# Reading a minibinder interface on a Nitrosomonas VCBS repeat protein

The surface covered by this 84-residue minibinder was a patch of strands and loops on a VCBS repeat protein from Nitrosomonas. At its centre lay a loop of glycines and threonine flanked by tyrosines, with charged side chains nearby.

Target sequence: MWQTICRGAIAGGVLLLTVQPVSAAEPDPAQVEKTVQAYIGKANQEAAQNRESVEESQVVTADLNGDGRAEIILWSTRYGGTYSFNDVTIFTDSGRGYQVAAGTEDALGMVESIEVKNGLIHIHALWPGPNDPRCCPTVKKIAVYQWQGKALADVTSRVSGKK

Starting binder sequence: RRRVRLDLRRFDGVDFDRLPPPLRRLLEDFARDGIDDDDVEEFRQHLEWLLRRRPARGHRERYRQVRILLRQFARHFGFRDVLQ

Modelled complex:
Amino acid sequence: MWQTICRGAIAGGVLLLTVQPVSAAEPDPAQVEKTVQAYIGKANQEAAQNRESVEESQVVTADLNGDGRAEIILWSTRYGGTYSFNDVTIFTDSGRGYQVAAGTEDALGMVESIEVKNGLIHIHALWPGPNDPRCCPTVKKIAVYQWQGKALADVTSRVSGKK
Amino acid sequence: RRRVRLDLRRFDGVDFDRLPPPLRRLLEDFARDGIDDDDVEEFRQHLEWLLRRRPARGHRERYRQVRILLRQFARHFGFRDVLQ
Repeated sequence: MWQTICRGAIAGGVLLLTVQPVSAAEPDPAQVEKTVQAYIGKANQEAAQNRESVEESQVVTADLNGDGRAEIILWSTRYGGTYSFNDVTIFTDSGRGYQVAAGTEDALGMVESIEVKNGLIHIHALWPGPNDPRCCPTVKKIAVYQWQGKALADVTSRVSGKK
Repeated sequence: RRRVRLDLRRFDGVDFDRLPPPLRRLLEDFARDGIDDDDVEEFRQHLEWLLRRRPARGHRERYRQVRILLRQFARHFGFRDVLQ
């Protein structure tokens, strides 16, 4: 009696639920593009006053704070006639659309890629060695950043085992 | 230090309207105020840096113009274009 009831009631419904993993919500690609392009457009309006331009370089989406909603992580490049800076900007959606939450304030080097691992942003960059020309840095470094709500903190020493 | 005004007519292979605005404005400054050896080296290194990084999607024409610019700039100042 007892075994028959448990067996009949559970098998069908539970299996369907367990074969669809619930991942962090993947944002709508159109919403991501709209958010990034609006940011880049505004950034270019300001940059033109300084004789600069801003370009999107890479976009990554990932859940940085474990709330089940993906953030947008934008690597953008701002450049003038003879110089460039790389910036990483975080957008978060509190339910009312994506808005800027934080950005890097430090030099990032000649960034080649960004990736998210275990909720941390890994920035792969080249830096000038002692004999490198500025165009052609050769020293590989990975900087690791943690989003802390209103700031991005460099936590490279913590994850490399150095204090 | 010798500054020489850059004659932009020597760069007729470049579509200036399609260049990134910061680069176009700097070339205009060189035409107006002149360019010296330090300026040549700094600008060359920046052009090479722009061409080594991965282009953003939709910017292929801009990168084509920067490559043409670097080639003509190298020819004009007599240095080797290290990017093929």

The binder's first two helices gathered around that central stretch, target Tyr79 to Tyr83, and the binder also reached target Arg51, Glu55 and Cys135. Each mutant below was compared with the baseline, meaning the best design up to that point. All structures and binding effects are model predictions, and experiments might tell a different story.

## 1. L26Q

Binder Leu26, in the first helix, rested against target Gly81. With glutamine in its place, the modelled interface deteriorated, and the mutant could not be placed reliably on the target. Glycine leaves its backbone exposed, and a nonpolar leucine probably covered that spot better than a polar amide.

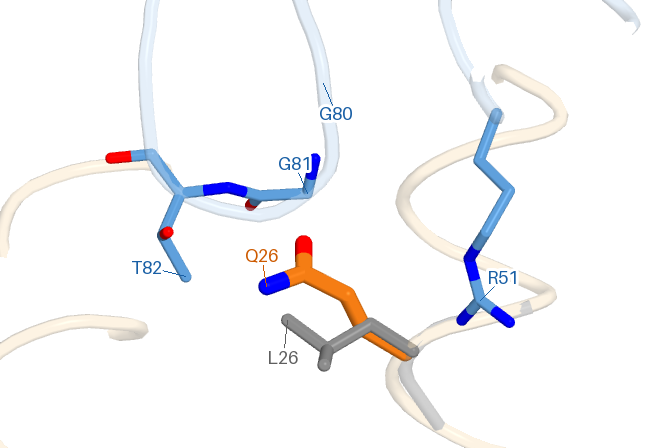
L26Q laid onto the baseline pose near target Gly81 and Thr82, with the old side chain in gray, the new one in orange and target residues in blue. Here and below, any dashes link polar atoms that lie close in one sampled model; the text counts only contacts that most of the models share.

## 2. R25A+H46Y

Binder Arg25, in the first helix, lay against the similarly charged target Arg51. His46, in the binder's second helix, touched target Gly81, Thr82 and Tyr83 and hydrogen bonded to the backbone of Gly80 and Tyr83.

The modelled interface deteriorated under this pair, leaving no dependable contacts to inspect. Tyrosine may have been too long for the space beside the loop, but this mutant alone could not separate the two replacements.

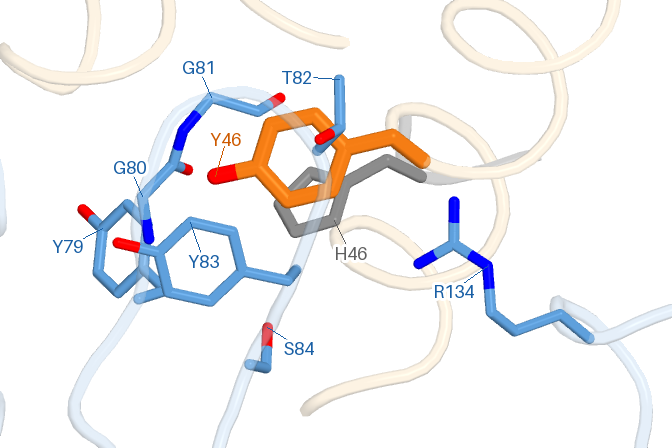
H46Y overlaid on the baseline pose, with target Tyr79 to Ser84 and Arg134.

## 3. H46S

Here serine alone replaced binder His46, whose ring sat against the target's central loop. The modelled interface deteriorated, and the binder's position became uncertain. Serine can form hydrogen bonds, but it was probably too small to cover the surface that the ring had covered.

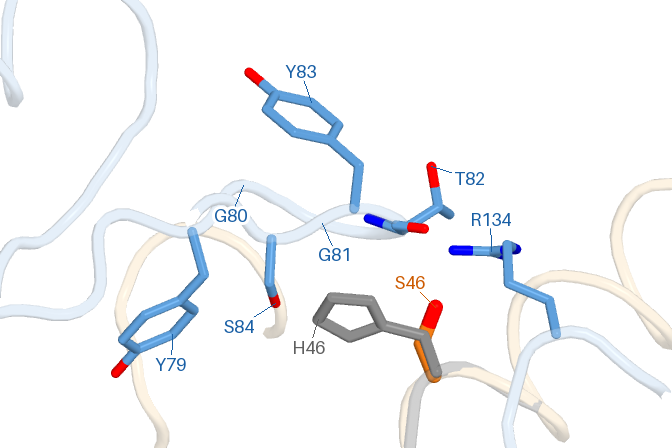
H46S superimposed on the baseline pose beside target Gly80 to Tyr83.

## 4. H46Q

Glutamine offered roughly the reach of binder His46, along with polar groups that might meet the backbone of target Gly80 and Tyr83. The result was a deterioration of the modelled interface, with no trustworthy bound arrangement. Together with the serine mutant, this suggested that hydrogen bonding ability was insufficient here and that a flat ring mattered.

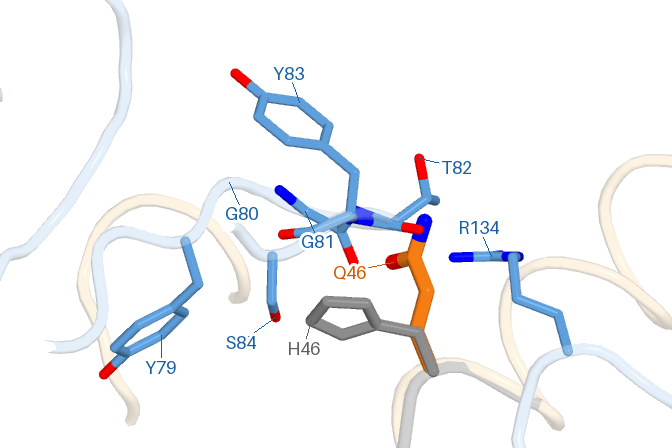
H46Q on the baseline pose, with target Tyr79 to Ser84 around it.

## 5. D29G

Binder Asp29, in the first helix, formed a salt bridge with target Arg51. When it became glycine, the modelled interface deteriorated and no clear placement emerged. Loss of the charge pair was a likely cause, and glycine's flexibility may also have loosened the helix.

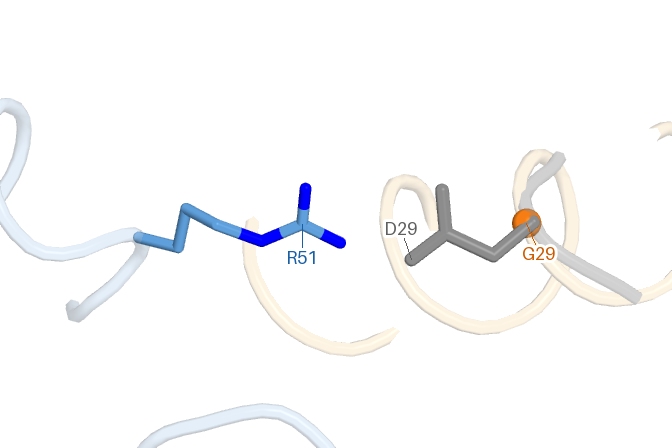
D29G laid onto the baseline pose opposite target Arg51.

## 6. L26P+D29G

This mutant changed two residues of the binder's first helix: Leu26, which covered target Gly81, and Asp29, which paired with target Arg51. The modelled interface deteriorated, and the complex was too uncertain to read. D29G had already been unfavorable alone, and proline, which lacks the backbone hydrogen needed within a helix, may have added a distortion.

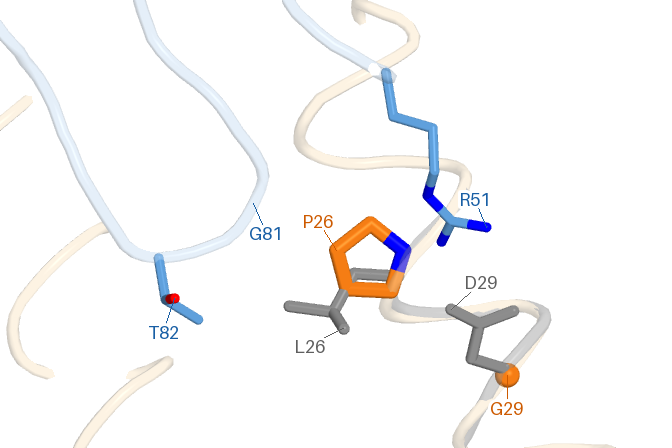
L26P+D29G overlaid on the baseline pose, with target Arg51, Gly81 and Thr82.

## 7. Q45I

In the second helix, binder Gln45 leaned on Cys135 in a target loop. Exchanging it for isoleucine made the modelled interface deteriorate. No reliable geometry was available to explain why, though a side chain that branches near the backbone may have fitted less easily than flexible glutamine.

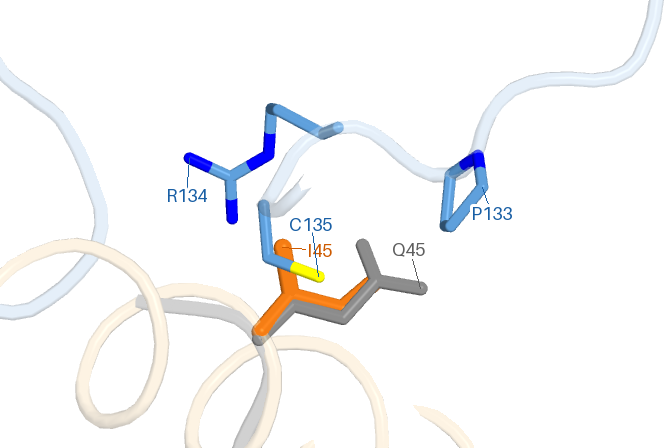
Q45I set on the baseline pose next to target Pro133, Arg134 and Cys135.

## 8. R25A

Binder Arg25, which pressed against target Arg51, was now shortened to alanine with no other replacement. The modelled interface improved greatly, and this mutant became the baseline.

Ala25 only grazed target Arg51, so the likely benefit was relief from repulsion between two positive charges. Elsewhere, binder Ala56 gained contact with target Glu56, while binder Arg53 lost its salt bridge to target Glu55. The result also pointed to tyrosine as the unfavorable part of R25A+H46Y.

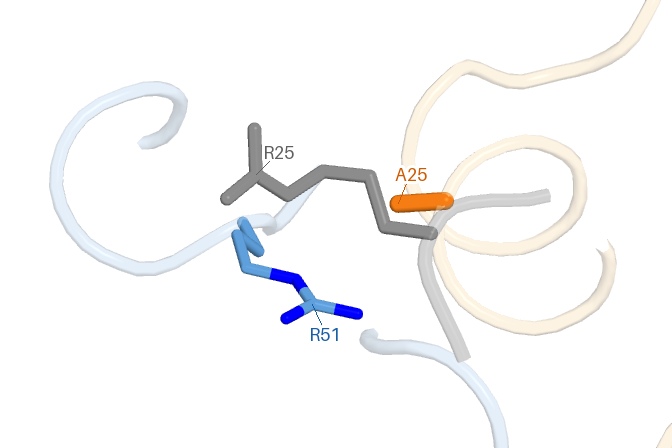
R25A shown beside target Arg51.

## 9. P22T+Q45I

Binder Pro22, in the first helix, nestled among target Arg51, Glu52, Ser53, Tyr79 and Gly80, while binder Gln45 touched target Cys135. Replacing both caused a large deterioration of the modelled interface, and the binder found no convincing position. Proline's compact ring may have suited its niche, but Q45I had been unfavorable alone, so threonine's share was unclear.

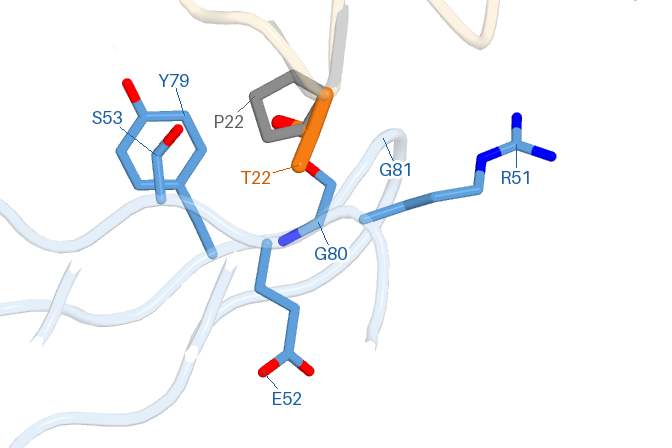
P22T superimposed on the baseline pose among target Arg51 to Ser53 and Tyr79 to Gly81.

## 10. D29Q

Glutamine put a neutral amide where binder Asp29 had paired with target Arg51. The modelled interface deteriorated sharply, without a credible docked structure. Since glutamine is comfortable in helices, the missing negative charge was a more plausible cause than a disturbed backbone.

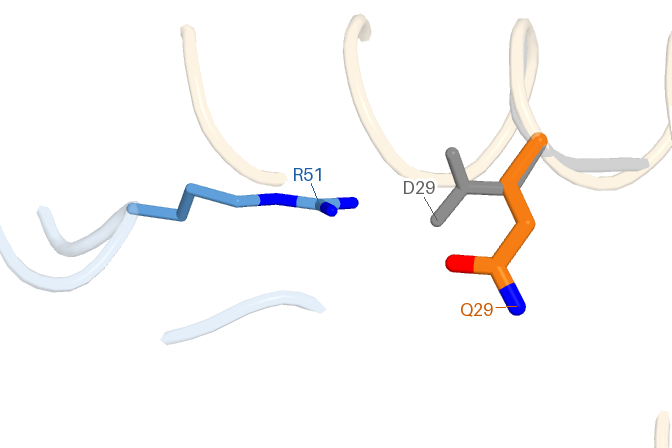
D29Q on the baseline pose, facing target Arg51.

## 11. D29Y

The same binder aspartate, the partner of target Arg51, was next exchanged for tyrosine. A steep deterioration of the modelled interface followed, and the binding geometry was unresolved. Aromatic rings can stack against arginine, but that option apparently could not stand in for a salt bridge.

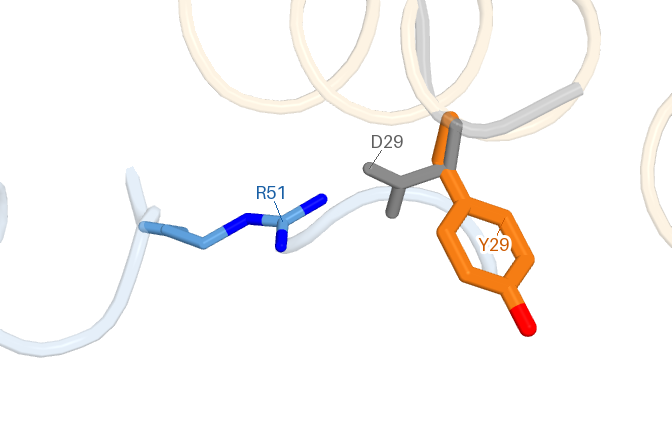
D29Y laid onto the baseline pose near target Arg51.

## 12. P22Q+H59E

Binder Pro22 sat between the target's Arg51 to Ser53 stretch and Tyr79 and Gly80. His59, in a binder loop, touched target Glu55 and hydrogen bonded to the backbone of Glu56.

With both replaced, the modelled interface deteriorated severely, and no new contacts could be trusted. Glutamine may have crowded the proline's niche, or glutamate may have been repelled by the acidic target strand. Neither effect was isolated.

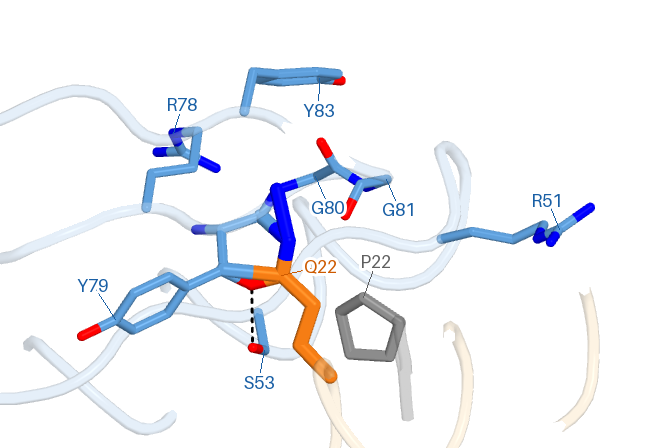
P22Q with nearby target residues including Arg51, Ser53, Tyr79 and Gly80.

## 13. R62D

In this baseline, Arg62 of the binder's third helix only brushed target Val54 and Glu55. Reversing its charge with aspartate made the modelled interface deteriorate greatly, leaving the binder's placement in doubt. Electrostatic forces act beyond direct contact, so an acid near target Glu55 was probably repelled.

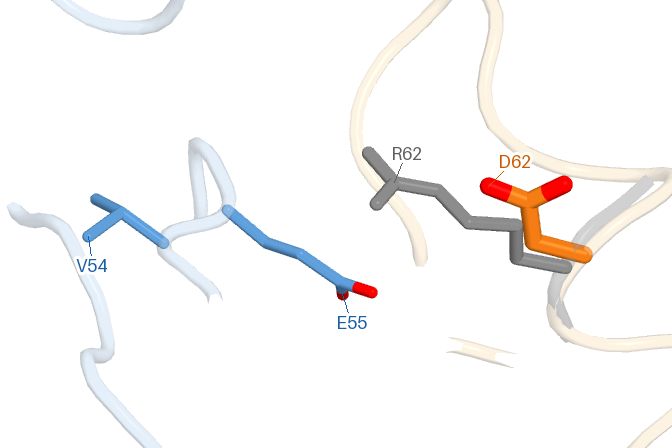
R62D overlaid on the baseline pose beside target Val54 and Glu55.

## 14. E42A

Binder Glu42, in the second helix, lay against target Thr82 and formed a salt bridge with Arg134 in the baseline. The modelled interface deteriorated heavily on trimming it to alanine, and no dependable complex was predicted. A methyl group presumably supplied neither the reach nor the charge that this site favored.

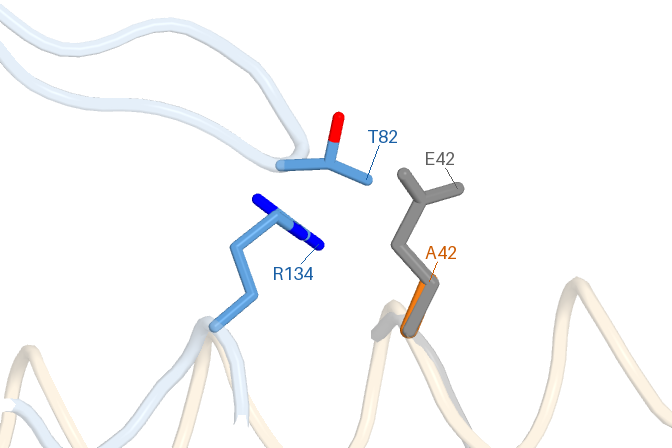
E42A set on the baseline pose, with target Thr82 and Arg134.

## 15. H46F+G58R

Binder His46 touched target Gly81, Thr82 and Tyr83 and hydrogen bonded to the Gly80 backbone. Gly58, in a binder loop, had no consistent partner on the target. The modelled interface improved greatly with this pair, and both replacements joined R25A in the baseline.

Phe46 gave up the hydrogen bond but kept the other loop contacts and also reached target Tyr79. Arg58 formed salt bridges with target Glu33 and Glu56 and lay against Gln37. Phenylalanine may have provided a ring without the hydroxyl that tyrosine had to accommodate, while arginine complemented an acidic patch. Because they arrived together, neither could be credited alone.

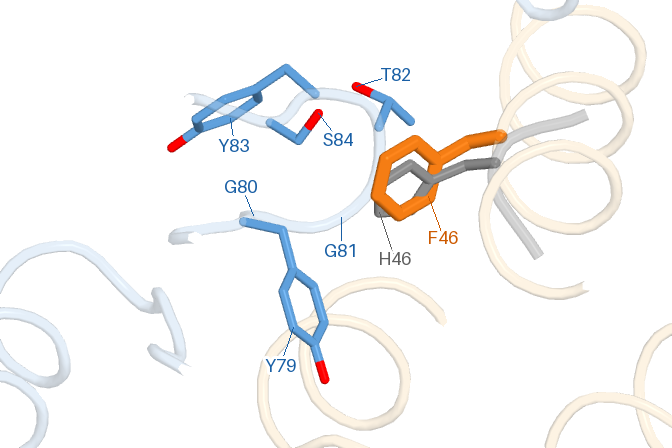
H46F against target Tyr79 to Ser84.

## 16. D29Y

Binder Asp29 still paired with target Arg51 in the new baseline, where tyrosine was tried again. The modelled interface deteriorated by a wide margin. Tyr29 made no persistent contact with the target, supporting the inference that this position depended on its negative charge.

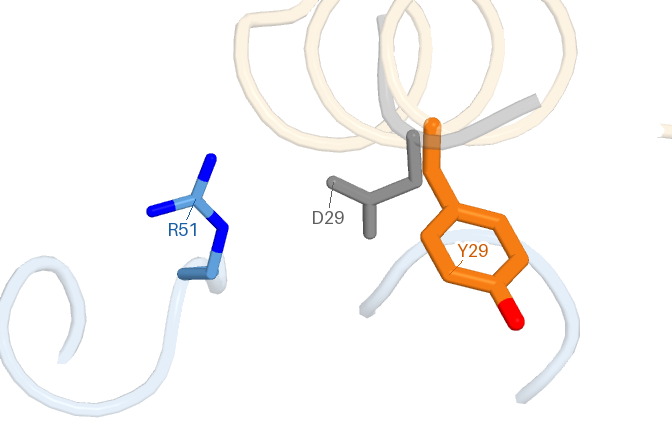
D29Y shown with target Arg51.

## 17. R62H

Binder Arg62, which formed a salt bridge with target Glu55 in this baseline, became histidine. The modelled interface deteriorated strongly, and the mutant had no well-defined position on the target. Histidine is shorter and mostly neutral, so, like aspartate, it probably failed to supply the positive charge that suited Glu55.

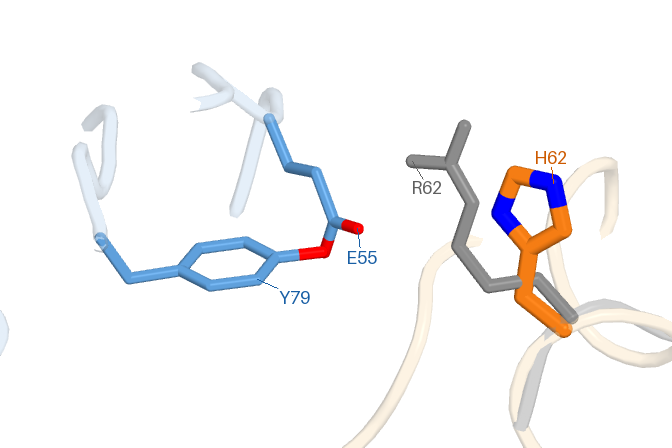
R62H superimposed on the baseline pose near target Glu55 and Tyr79.

## What the predictions favored

The best design was R25A+H46F+G58R, whose modelled interface was confidently predicted and greatly improved over the start.

Final binder sequence: RRRVRLDLRRFDGVDFDRLPPPLRALLEDFARDGIDDDDVEEFRQFLEWLLRRRPARRHRERYRQVRILLRQFARHFGFRDVLQ

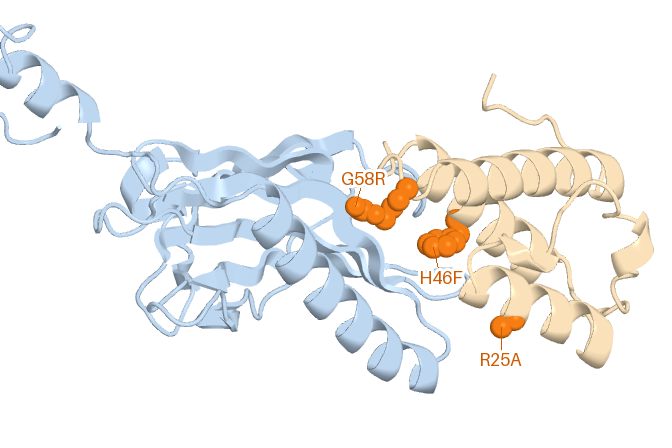
The whole final complex, with the target in pale blue, the binder in pale orange and the side chains of R25A+H46F+G58R as orange spheres.

At the centre, the predictions favored close, mostly nonpolar cover for target Tyr79 to Tyr83, supplied by binder Pro20, Pro22, Leu23, Leu26 and Phe46. Binder Trp49 extended that cover to target Ser84 and Met110, and binder Gln45 met target Cys135. Position 46 appeared to suit a histidine or phenylalanine ring. Pro20, Leu23 and Trp49 were never replaced, so their importance was inferred from contacts alone.

Around the centre, the predictions favored complementary charges. Acidic binder residues at 29 and 42 faced target Arg51 and Arg134, while arginines at 58 and 62 met target Glu33, Glu56 and Glu55. Binder Arg53 added hydrogen bonds to target Ser57 and Thr77, as binder Tyr63 did to Glu55. At binder position 25, next to target Arg51, small neutral alanine was preferred to arginine.

The choices to avoid in the binder, on these predictions, were glutamine at 26, isoleucine at 45, and serine, glutamine or probably tyrosine at 46. So were removing the charge at 29, 42 or 62 and placing a like charge beside target Arg51 or Glu55.